Side-chain replacements in an antibody Fv directed at a KTSC domain

The target is a KTSC domain-containing protein from Methanomicrobiales, modelled with this sequence: MNMVWDRHVSNGIRELGYDVETHTLAVVFPGKKTVLHAPVPYELYASLFHSYNPERVYRETIKDKIPVVTAR

The starting antibody Fv is: VH: EVQLVQSGAEVKKPGSSVKVSCKASGGSFDDNAVSWVRQAPGQGLEWMGAINFKRGKTNYAQKFQGRVTITADESTSTAYMELSSLRSEDTAVYYCARGNYPFGAIEYWGQGTLVTVSS VL: NFMLTQPHSVSESPGKTVTISCTRSSGSISFYFVQWYQQRPGSAPTTVIYENKFRPSGVPDRFSGSIDSSSNSASLTISGLKTEDEADYYCQSVDFSKRIAIFGGGTKLTVL

The predicted pose of the binder on its target:
């Protein structure tokens, strides 16, 4: 897995990681909980990263809508 | 509160250039962007381009590529839009606008600058 | 580039509900944020909806936004319509690959 990590995401998400080849999104929450989702289209990751409220975007468009996966 | 204050109205001849300024006050510089949107008389809004305020990276609409130059001076919190080779159809109100990234949601609008191109 | 198509005009009576549509020609509307701007005559635009459905501070809750993936469209809904809501309304969205924003053509709302 080849993640590109973005730190200092706000509003309930600490970090985001994205692997462009597998379309895998990593979401790091406060308390070091990490959840992986795939497949997440790049455009949806970009919307999440640029949002004024990333946690809400995650909740509405990714959580319980795009499968949780495990790292290989 | 953030305010965007633009330079005053201008009257220009065809073939010349115009440079409009937009000074921002308040808010954070981190990841802020300034975009430029114009509106010809009786027409809709047209996105021209934007700059990431701190990083200086620009994006332009294809229609204006080669004629528009957007710059920023972080030390004075001022963005500039220069449009060259003016034609009568460039007569419009030019707005600066500010959001969290160059082509995204606009949070604050400037008051607009009327540019009239006439011979 | 994609296009955002809006009706040219809509009208409705005070107190009623109006919906203004915004259809994206390519790319899924579910992957890109839609903003809505209000422009009263002689004034600069103001933002009434951002990121599909968020209202900036000071915007009344009778303004709401939604998206519909099946029609690939966004909607601005104004309930309890007031005469002061008479304005032009523009939707706006993005193309992340070209790093540009595009506005819809605008909708003139008349309150009769």
């Amino acid at each position: 897995m080849n993640m590109v990590w973005d730190r200092h995401v706000s509003n309930g998400i600490r970090e985001l990681g994205y692997d462009v080849e597998t379309h895998t999104l990593a979401v790091v929450f406060p308390g070091k909980k990490t959840v992986l989702h795939a497949p997440v289209p790049y455009e949806l990751y970009a919307s999440l990263f640029h949002s004024y409220n990333p946690e809400r975007v995650y909740r509405e468009t990714i959580k319980d809508k795009i499968p949780v996966v495990t790292a290989r | 509160e953030v305010q965007l204050v633009q330079s005053g109205a201008e009257v220009k001849k065809p073939g010349s250039s115009v440079k409009v300024s937009c000074k921002a006050s308040g808010g954070s510089f981190d990841d802020n962007a300034v975009s430029w949107v114009r509106q010809a008389p009786g027409q809709g809004l047209e996105w021209m381009g934007a700059i990431n305020f701190k990083r200086g990276k620009t994006n332009y609409a294809q229609k204006f590529q080669g004629r528009v130059t957007i710059t920023a001076d972080e030390s004075t919190s001022t963005a500039y839009m220069e449009l060259s080779s003016l034609r009568s159809e460039d007569t419009a109100v030019y707005y600066c606008a500010r959001g969290n990234y160059p082509f995204g949601a606009i949070e604050y609008w400037g008051q607009g600058t009327l540019v009239t191109v006439s011979s | 580039n994609f296009m955002l198509t809006q009706p040219h005009s809509v009208s409705e009576s005070p107190g009623k509900t109006v919906t203004i549509s915004c259809t994206r020609s390519s790319g899924s509307i579910s992957f890109y944020f839609v903003q809505w701007y209000q422009q009263r005559p002689g004034s600069a635009p103001t933002t009434v909806i951002y990121e599909n459905k968020f209202r900036p501070s000071g915007v009344p809750d009778r303004f709401s936004g939604s998206i519909d993936s099946s029609s690939n469209s966004a909607s601005l809904t104004i309930s309890g319509l007031k005469t002061e809501d008479e304005a032009d309304y523009y939707c706006q969205s993005v193309d992340f690959s070209k790093r540009i924003a595009i506005f819809g053509g605008g909708t003139k709302l008349t309150v009769l």

The site consists mainly of two helical stretches of the target, Y42 to H50 and R56 to E60, and the intervening loop bearing S51, Y52 and N53. Initially, heavy-chain N100 and Y101 meet target H50, with N100 also engaging Y52. Light-chain F31, Y32, F33 and F96 cover the first helix, light-chain Y50 and E51 face the loop, and light-chain K53 and F54 reach the second helix. Numbering is sequential along each chain and follows no antibody scheme.

Every structure and binding outcome here comes from computation, with no measurement behind it. Each variant is built on and compared with the reference, the best design up to that point.

Light-chain F54→K weakens predicted binding. The original phenylalanine, in CDR-L2, lies against target R56. The variant cannot be placed reliably, but a lysine there would plausibly repel the arginine. The starting design remains the reference.

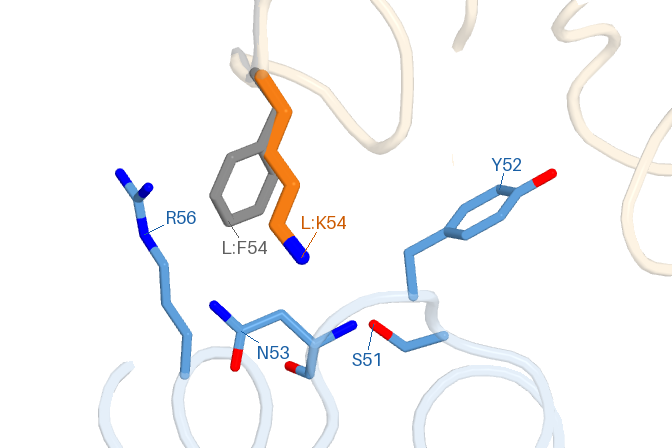
Light-chain F54→K overlaid on the reference pose, with the old side chain gray, the new one orange and target S51, Y52, N53 and R56 blue. Only one of the repeated predictions is pictured each time, with dashes for its possible hydrogen bonds; the description keeps to bonds found in a majority of the models.

With heavy-chain N100→T and light-chain K53→H, predicted binding is weaker, and neither is kept. The CDR-H3 asparagine hydrogen-bonds to the backbone of target H50, while the lysine forms a salt bridge with target E60. A shorter, mostly neutral histidine would probably lose that bridge, although the new pose is uncertain and either replacement could be responsible.

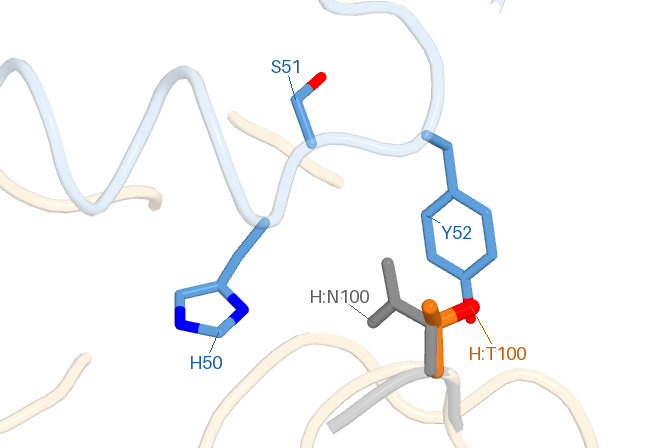
Heavy-chain N100→T overlaid on the reference pose beside target H50, S51 and Y52.

Pairing light-chain F33→R with light-chain F54→L also gives weaker predicted binding, so the reference stands. Light-chain F33 rests on target S47, S51 and V57, spanning the two helices. Arginine may be costly to bury on this uncharged patch, but there is no dependable model to confirm it, and the leucine may contribute.

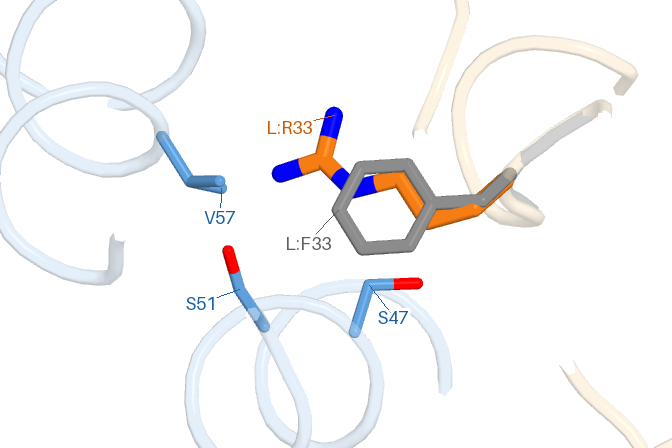
Light-chain F33→R overlaid on the reference pose near target S47, S51 and V57.

Heavy-chain R55→L with light-chain Y32→N strengthens predicted binding, and this variant becomes the reference. Heavy-chain position 55, in CDR-H2, has no consistent target contact before or after. The CDR-L1 asparagine touches target E43 as the tyrosine did, and neighboring light-chain F31 now reaches target L44. The smaller residue may let the loop settle closer, though its effect is not isolated.

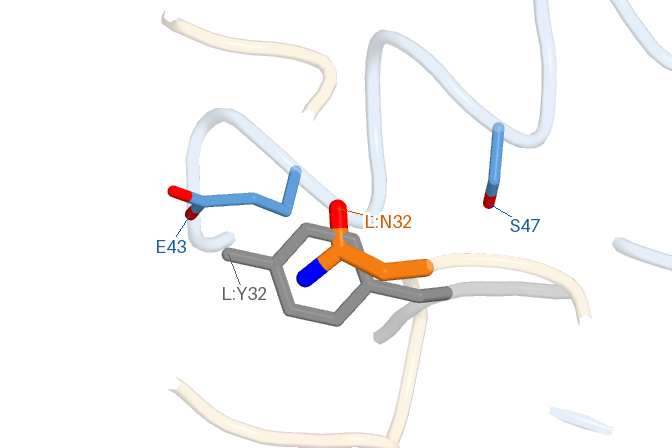
Light-chain Y32→N beside target E43 and S47.

A variant combining heavy-chain G99→N and N100→L with light-chain N32→F and S97→E is predicted to bind far more weakly and is discarded. In the reference, light-chain S97 hydrogen-bonds to target E43, so glutamate could bring like charges together. The other replacements add bulk or alter polarity near target E43, H50 and Y52. Without a trustworthy pose, the cause stays open.

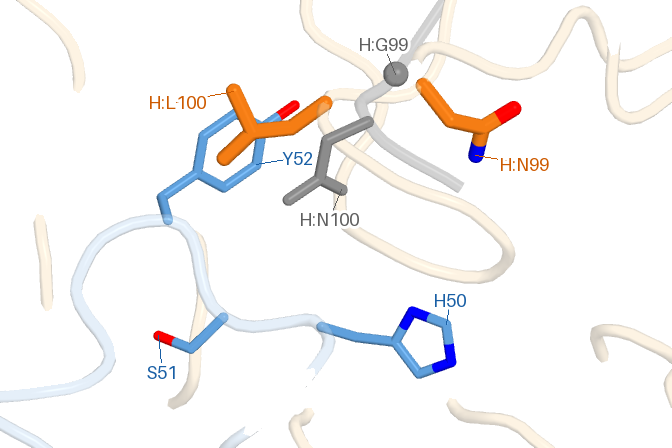
Heavy-chain N100→L and G99→N overlaid on the reference pose by target H50, S51 and Y52.

Light-chain F33→P, Y50→H and F96→V together make predicted binding much weaker and are dropped. The original rings cover, respectively, target S47, S51 and V57; target Y52; and target A46, S47 and H50. The new contacts are unresolved, but smaller side chains probably surrender packing surface, and proline may also distort CDR-L1.

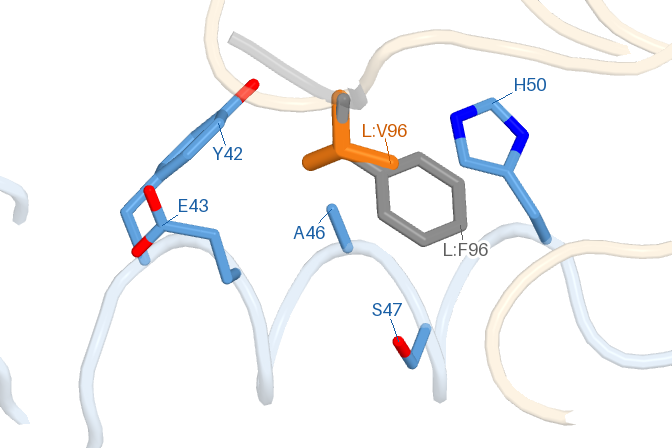
Light-chain F96→V with target Y42, E43, A46, S47 and H50.

On its own, heavy-chain N100→D leaves predicted binding far weaker, so asparagine stays. Aspartate has nearly the same shape, but it is charged and its side chain cannot donate a hydrogen bond. No convincing pose emerges, and a likely inference is that negative charge is poorly tolerated against the backbone of target H50 and the ring of Y52.

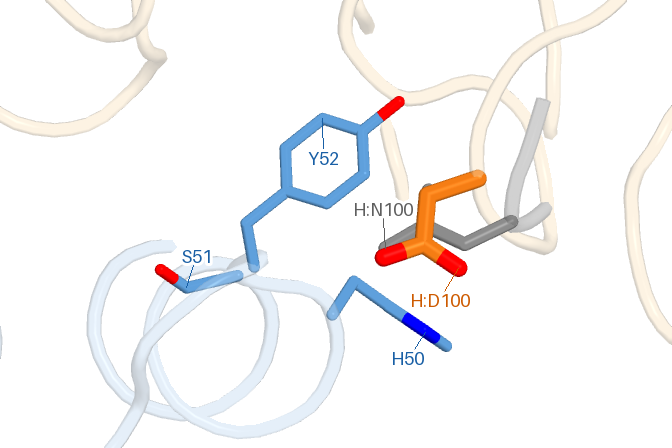
Heavy-chain N100→D beside target H50, S51 and Y52.

Heavy-chain G104→S yields stronger predicted binding and enters the reference. Where glycine makes no lasting contact, serine hydrogen-bonds to the backbone of target H50 and lies against Y52. Heavy-chain N100 gives up its own bond to that backbone, but the rest of CDR-H3 engages more fully: Y101 meets target F49, F103 meets target H50, and the A105 backbone bonds to target Y52. The small hydroxyl appears to anchor the loop.

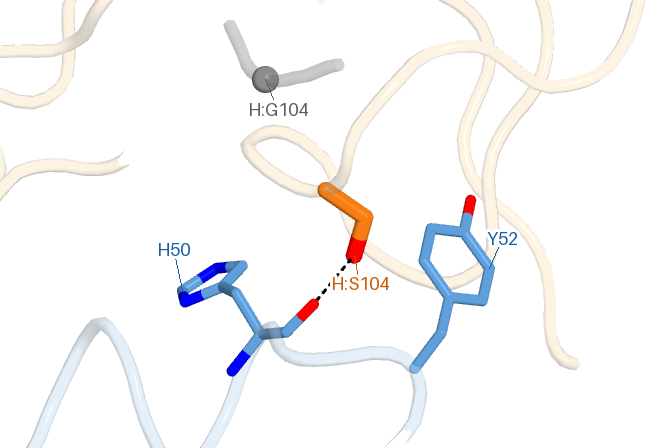
Heavy-chain G104→S with target H50 and Y52.

When heavy-chain N100→Y accompanies light-chain F31→A and F96→N, predicted binding is far weaker and the reference is unchanged. Between them, the two phenylalanines cover much of the target surface from P41 to H50. Removing both rings could undo that packing, and tyrosine might crowd target Y52, but the modelled arrangement is too uncertain to decide.

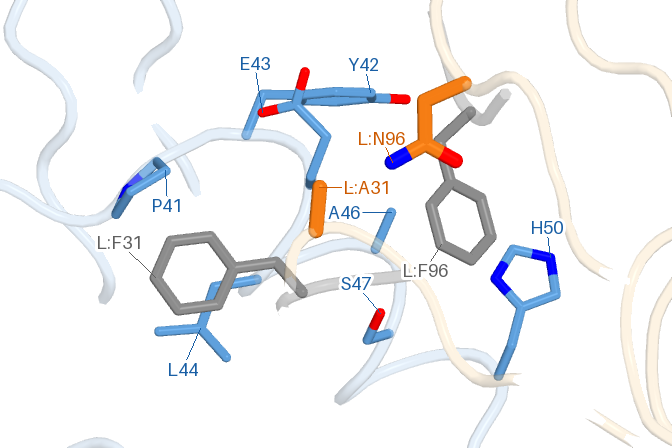
Light-chain F96→N and F31→A overlaid on the reference pose along target P41 to L44, A46, S47 and H50.

Heavy-chain N100→L with light-chain Y50→R and F96→Y greatly weakens predicted binding, and the set is not retained. The first two positions both contact target Y52 in the reference, while the third lies on the first helix. An arginine in place of the framework tyrosine may disturb the packing around target Y52, although the variant has no well-defined pose and no single replacement can be blamed.

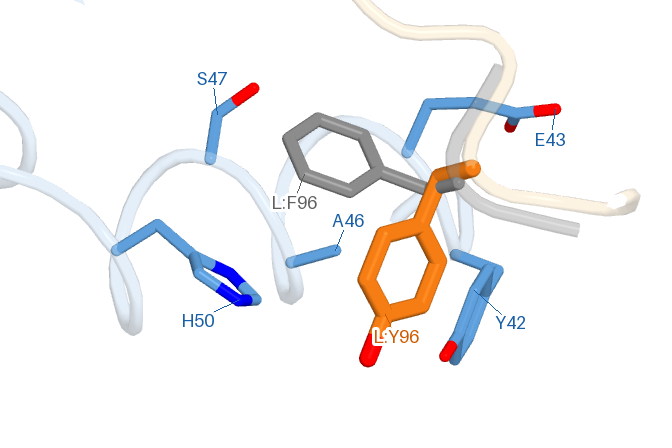
Light-chain F96→Y overlaid on the reference pose near target Y42, E43, A46, S47 and H50.

For heavy-chain E107→D plus light-chain Y50→N, predicted binding is again much weaker, leaving the reference in place. The glutamate only grazes target Y52, whereas the tyrosine sits against it. Loss of the aromatic ring is therefore the likelier cause, an inference resting on the old contacts because the new ones cannot be established.

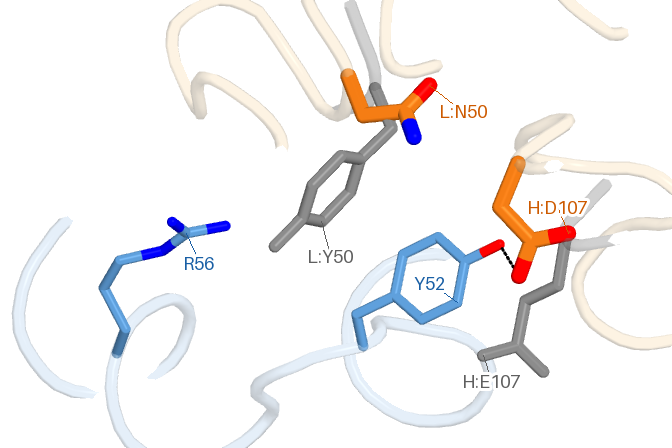
Light-chain Y50→N and heavy-chain E107→D with target Y52 and R56.

Heavy-chain M100 replaces asparagine (N100→M) alongside heavy-chain Y101→K and light-chain F96→Y, and predicted binding is stronger. Methionine preserves the backbone hydrogen bond and packing with target Y52. Lysine still lies along target F49 and H50 and adds a hydrogen bond to the F49 backbone. The CDR-L3 tyrosine keeps most of the phenylalanine's footprint, losing target Y42 but hydrogen-bonding to S47 and, through its backbone, to E43. Adding polar bonds while retaining packing may explain the gain, and all three replacements carry forward.

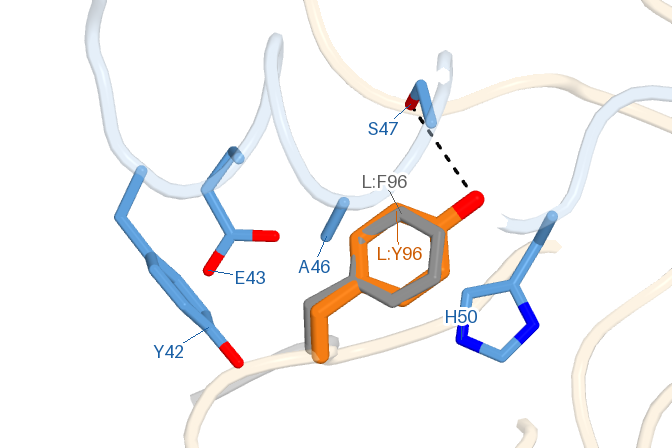
Light-chain F96→Y among target Y42, E43, A46, S47 and H50.

Combining heavy-chain A105→P with light-chain F31→Y, S97→Y and A101→K leaves predicted binding about the same. Proline adds packing on target Y52, light-chain Y97 settles against target Y42 and E43, light-chain Y31 repeats the old contacts, and the lysine finds no regular partner. Elsewhere, light-chain R24 pairs with target E43, while light-chain Y50 loses touch with target Y52. The added contacts bring no evident benefit, and the variant is set aside.

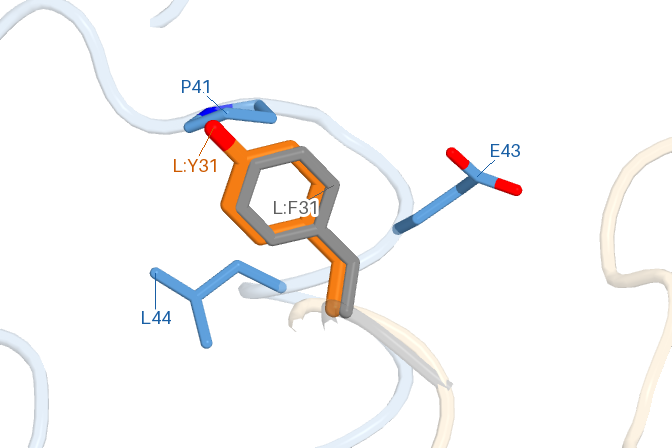
Light-chain F31→Y beside target P41, E43 and L44.

Heavy-chain D31→N with light-chain K53→D and F54→E makes little difference to predicted binding and is not adopted. Heavy-chain position 31 stays off the interface. Both new acids form salt bridges with target R56, and heavy-chain K101 gains one with target D6. However, the bridges from light-chain K53 to target E60 and light-chain E51 to target R56 disappear, suggesting that charge pairs are merely exchanged.

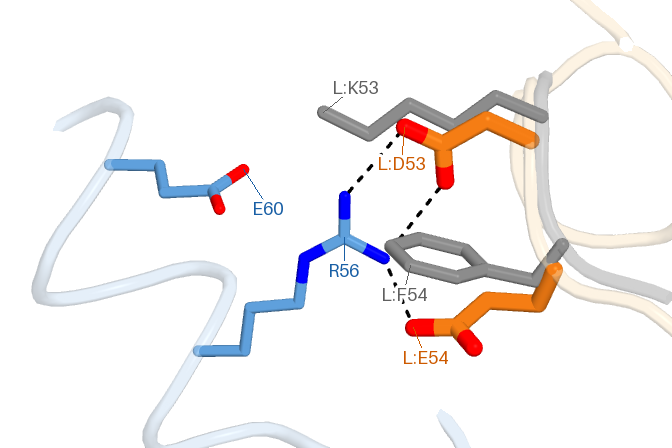
Light-chain F54→E and K53→D with target R56 and E60.

After heavy-chain S104→L, predicted binding is weaker, and serine is retained. Leucine has no hydroxyl to offer the backbone of target H50 and makes no persistent contact. Heavy-chain M100 and K101 also lose their hydrogen bonds to target Y52 and F49, with the lysine shifting toward target S51 and Y52. This supports an anchoring role for the serine.

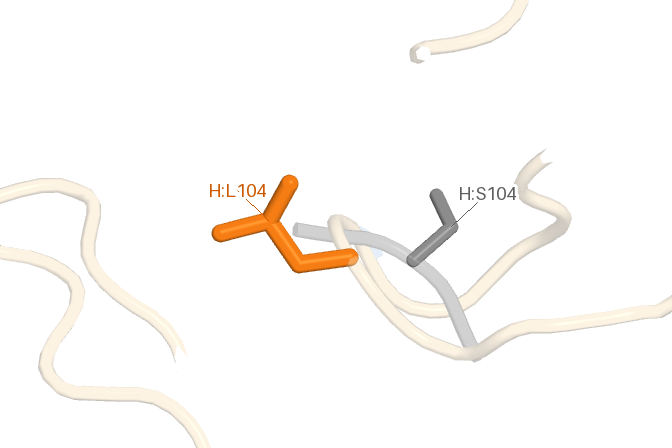
Heavy-chain S104→L, with the earlier binder superimposed on the variant's pose.

Heavy-chain M100→L and F103→L, together with light-chain F54→E and S97→Y, produce stronger predicted binding and a new reference. The leucines maintain the existing contacts with target Y52 and H50. Tyrosine lies against target Y42 and E43, which serine only brushes. Glutamate keeps the packing on target R56 and adds a salt bridge, this time with the bridges of light-chain E51 and K53 intact. These gains may outweigh the like-charge approaches of light-chain E54 to target E60 and light-chain K53 to target R56, though credit belongs to the set.

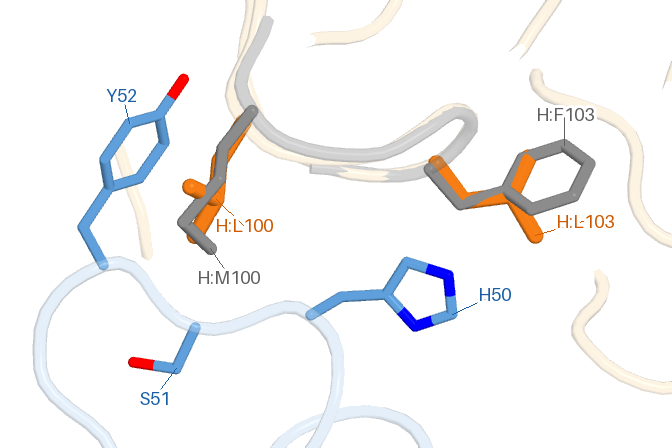
Heavy-chain M100→L and F103→L near target H50, S51 and Y52.

With heavy-chain L103→N and light-chain E51→D, predicted binding becomes far weaker, and both are rejected. Asparagine still touches target H50. Aspartate keeps the hydrogen bond to the backbone of target Y52 but loses the hydrogen bond and packing with S51 and the salt bridge with R56. Its shorter reach is the more plausible cause, although the heavy-chain replacement may share in the loss.

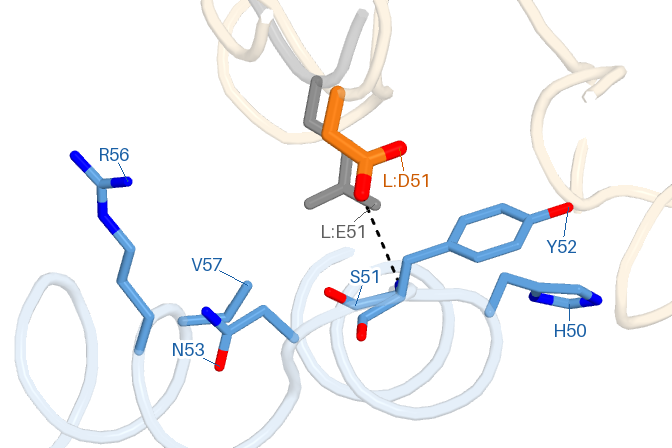
Light-chain E51→D with target H50 to N53, R56 and V57.

Heavy-chain G99→V leaves predicted binding essentially unchanged, so glycine remains. Either residue makes only glancing contact with target Y52, and new packing of heavy-chain E107 on that tyrosine brings no clear advantage.

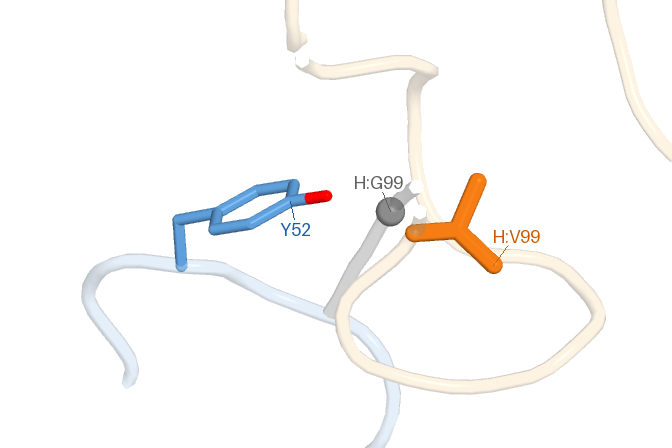
Heavy-chain G99→V beside target Y52.

The best design overall carries heavy-chain R55→L, N100→L, Y101→K, F103→L and G104→S, with light-chain Y32→N, F54→E, F96→Y and S97→Y. Its predicted binding is far stronger than that of the starting Fv, and its interface is modelled with confidence.

Its sequence is: VH: EVQLVQSGAEVKKPGSSVKVSCKASGGSFDDNAVSWVRQAPGQGLEWMGAINFKLGKTNYAQKFQGRVTITADESTSTAYMELSSLRSEDTAVYYCARGLKPLSAIEYWGQGTLVTVSS VL: NFMLTQPHSVSESPGKTVTISCTRSSGSISFNFVQWYQQRPGSAPTTVIYENKERPSGVPDRFSGSIDSSSNSASLTISGLKTEDEADYYCQSVDYYKRIAIFGGGTKLTVL

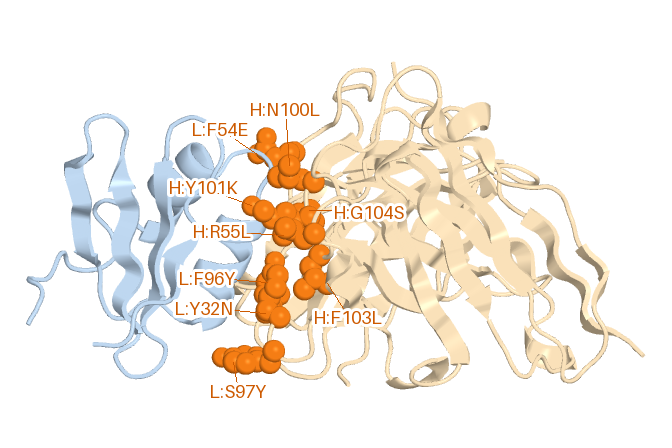
The final complex, with the target pale blue, the binder pale orange and side chains that differ from the start as orange spheres.

The predictions favor a binder that surrounds target H50 and Y52 and hydrogen-bonds to the nearby backbone. The clearest preference is for a small hydrogen-bonding serine at heavy-chain 104, over either glycine or leucine. With that serine present, leucine or methionine can serve at heavy-chain 100, lysine at 101 and a nonpolar side chain at 103, whereas aspartate at 100 is best avoided.

Along the target's first helix, the models favor aromatic residues at light-chain 31, 33 and 96, with tyrosine at 96 adding a bond to target S47. Asparagine fits at light-chain 32 and tyrosine at 97. Variants that replace light-chain Y50 or strip the rings from 31, 33 or 96 fare poorly, though that evidence comes only from combined replacements. Near the second helix, the favored arrangement has glutamates at light-chain 51 and 54 facing target R56, and lysine at light-chain 53 facing target E60. The predictions argue against a positive charge at light-chain 54 and, less directly, against shortening light-chain E51.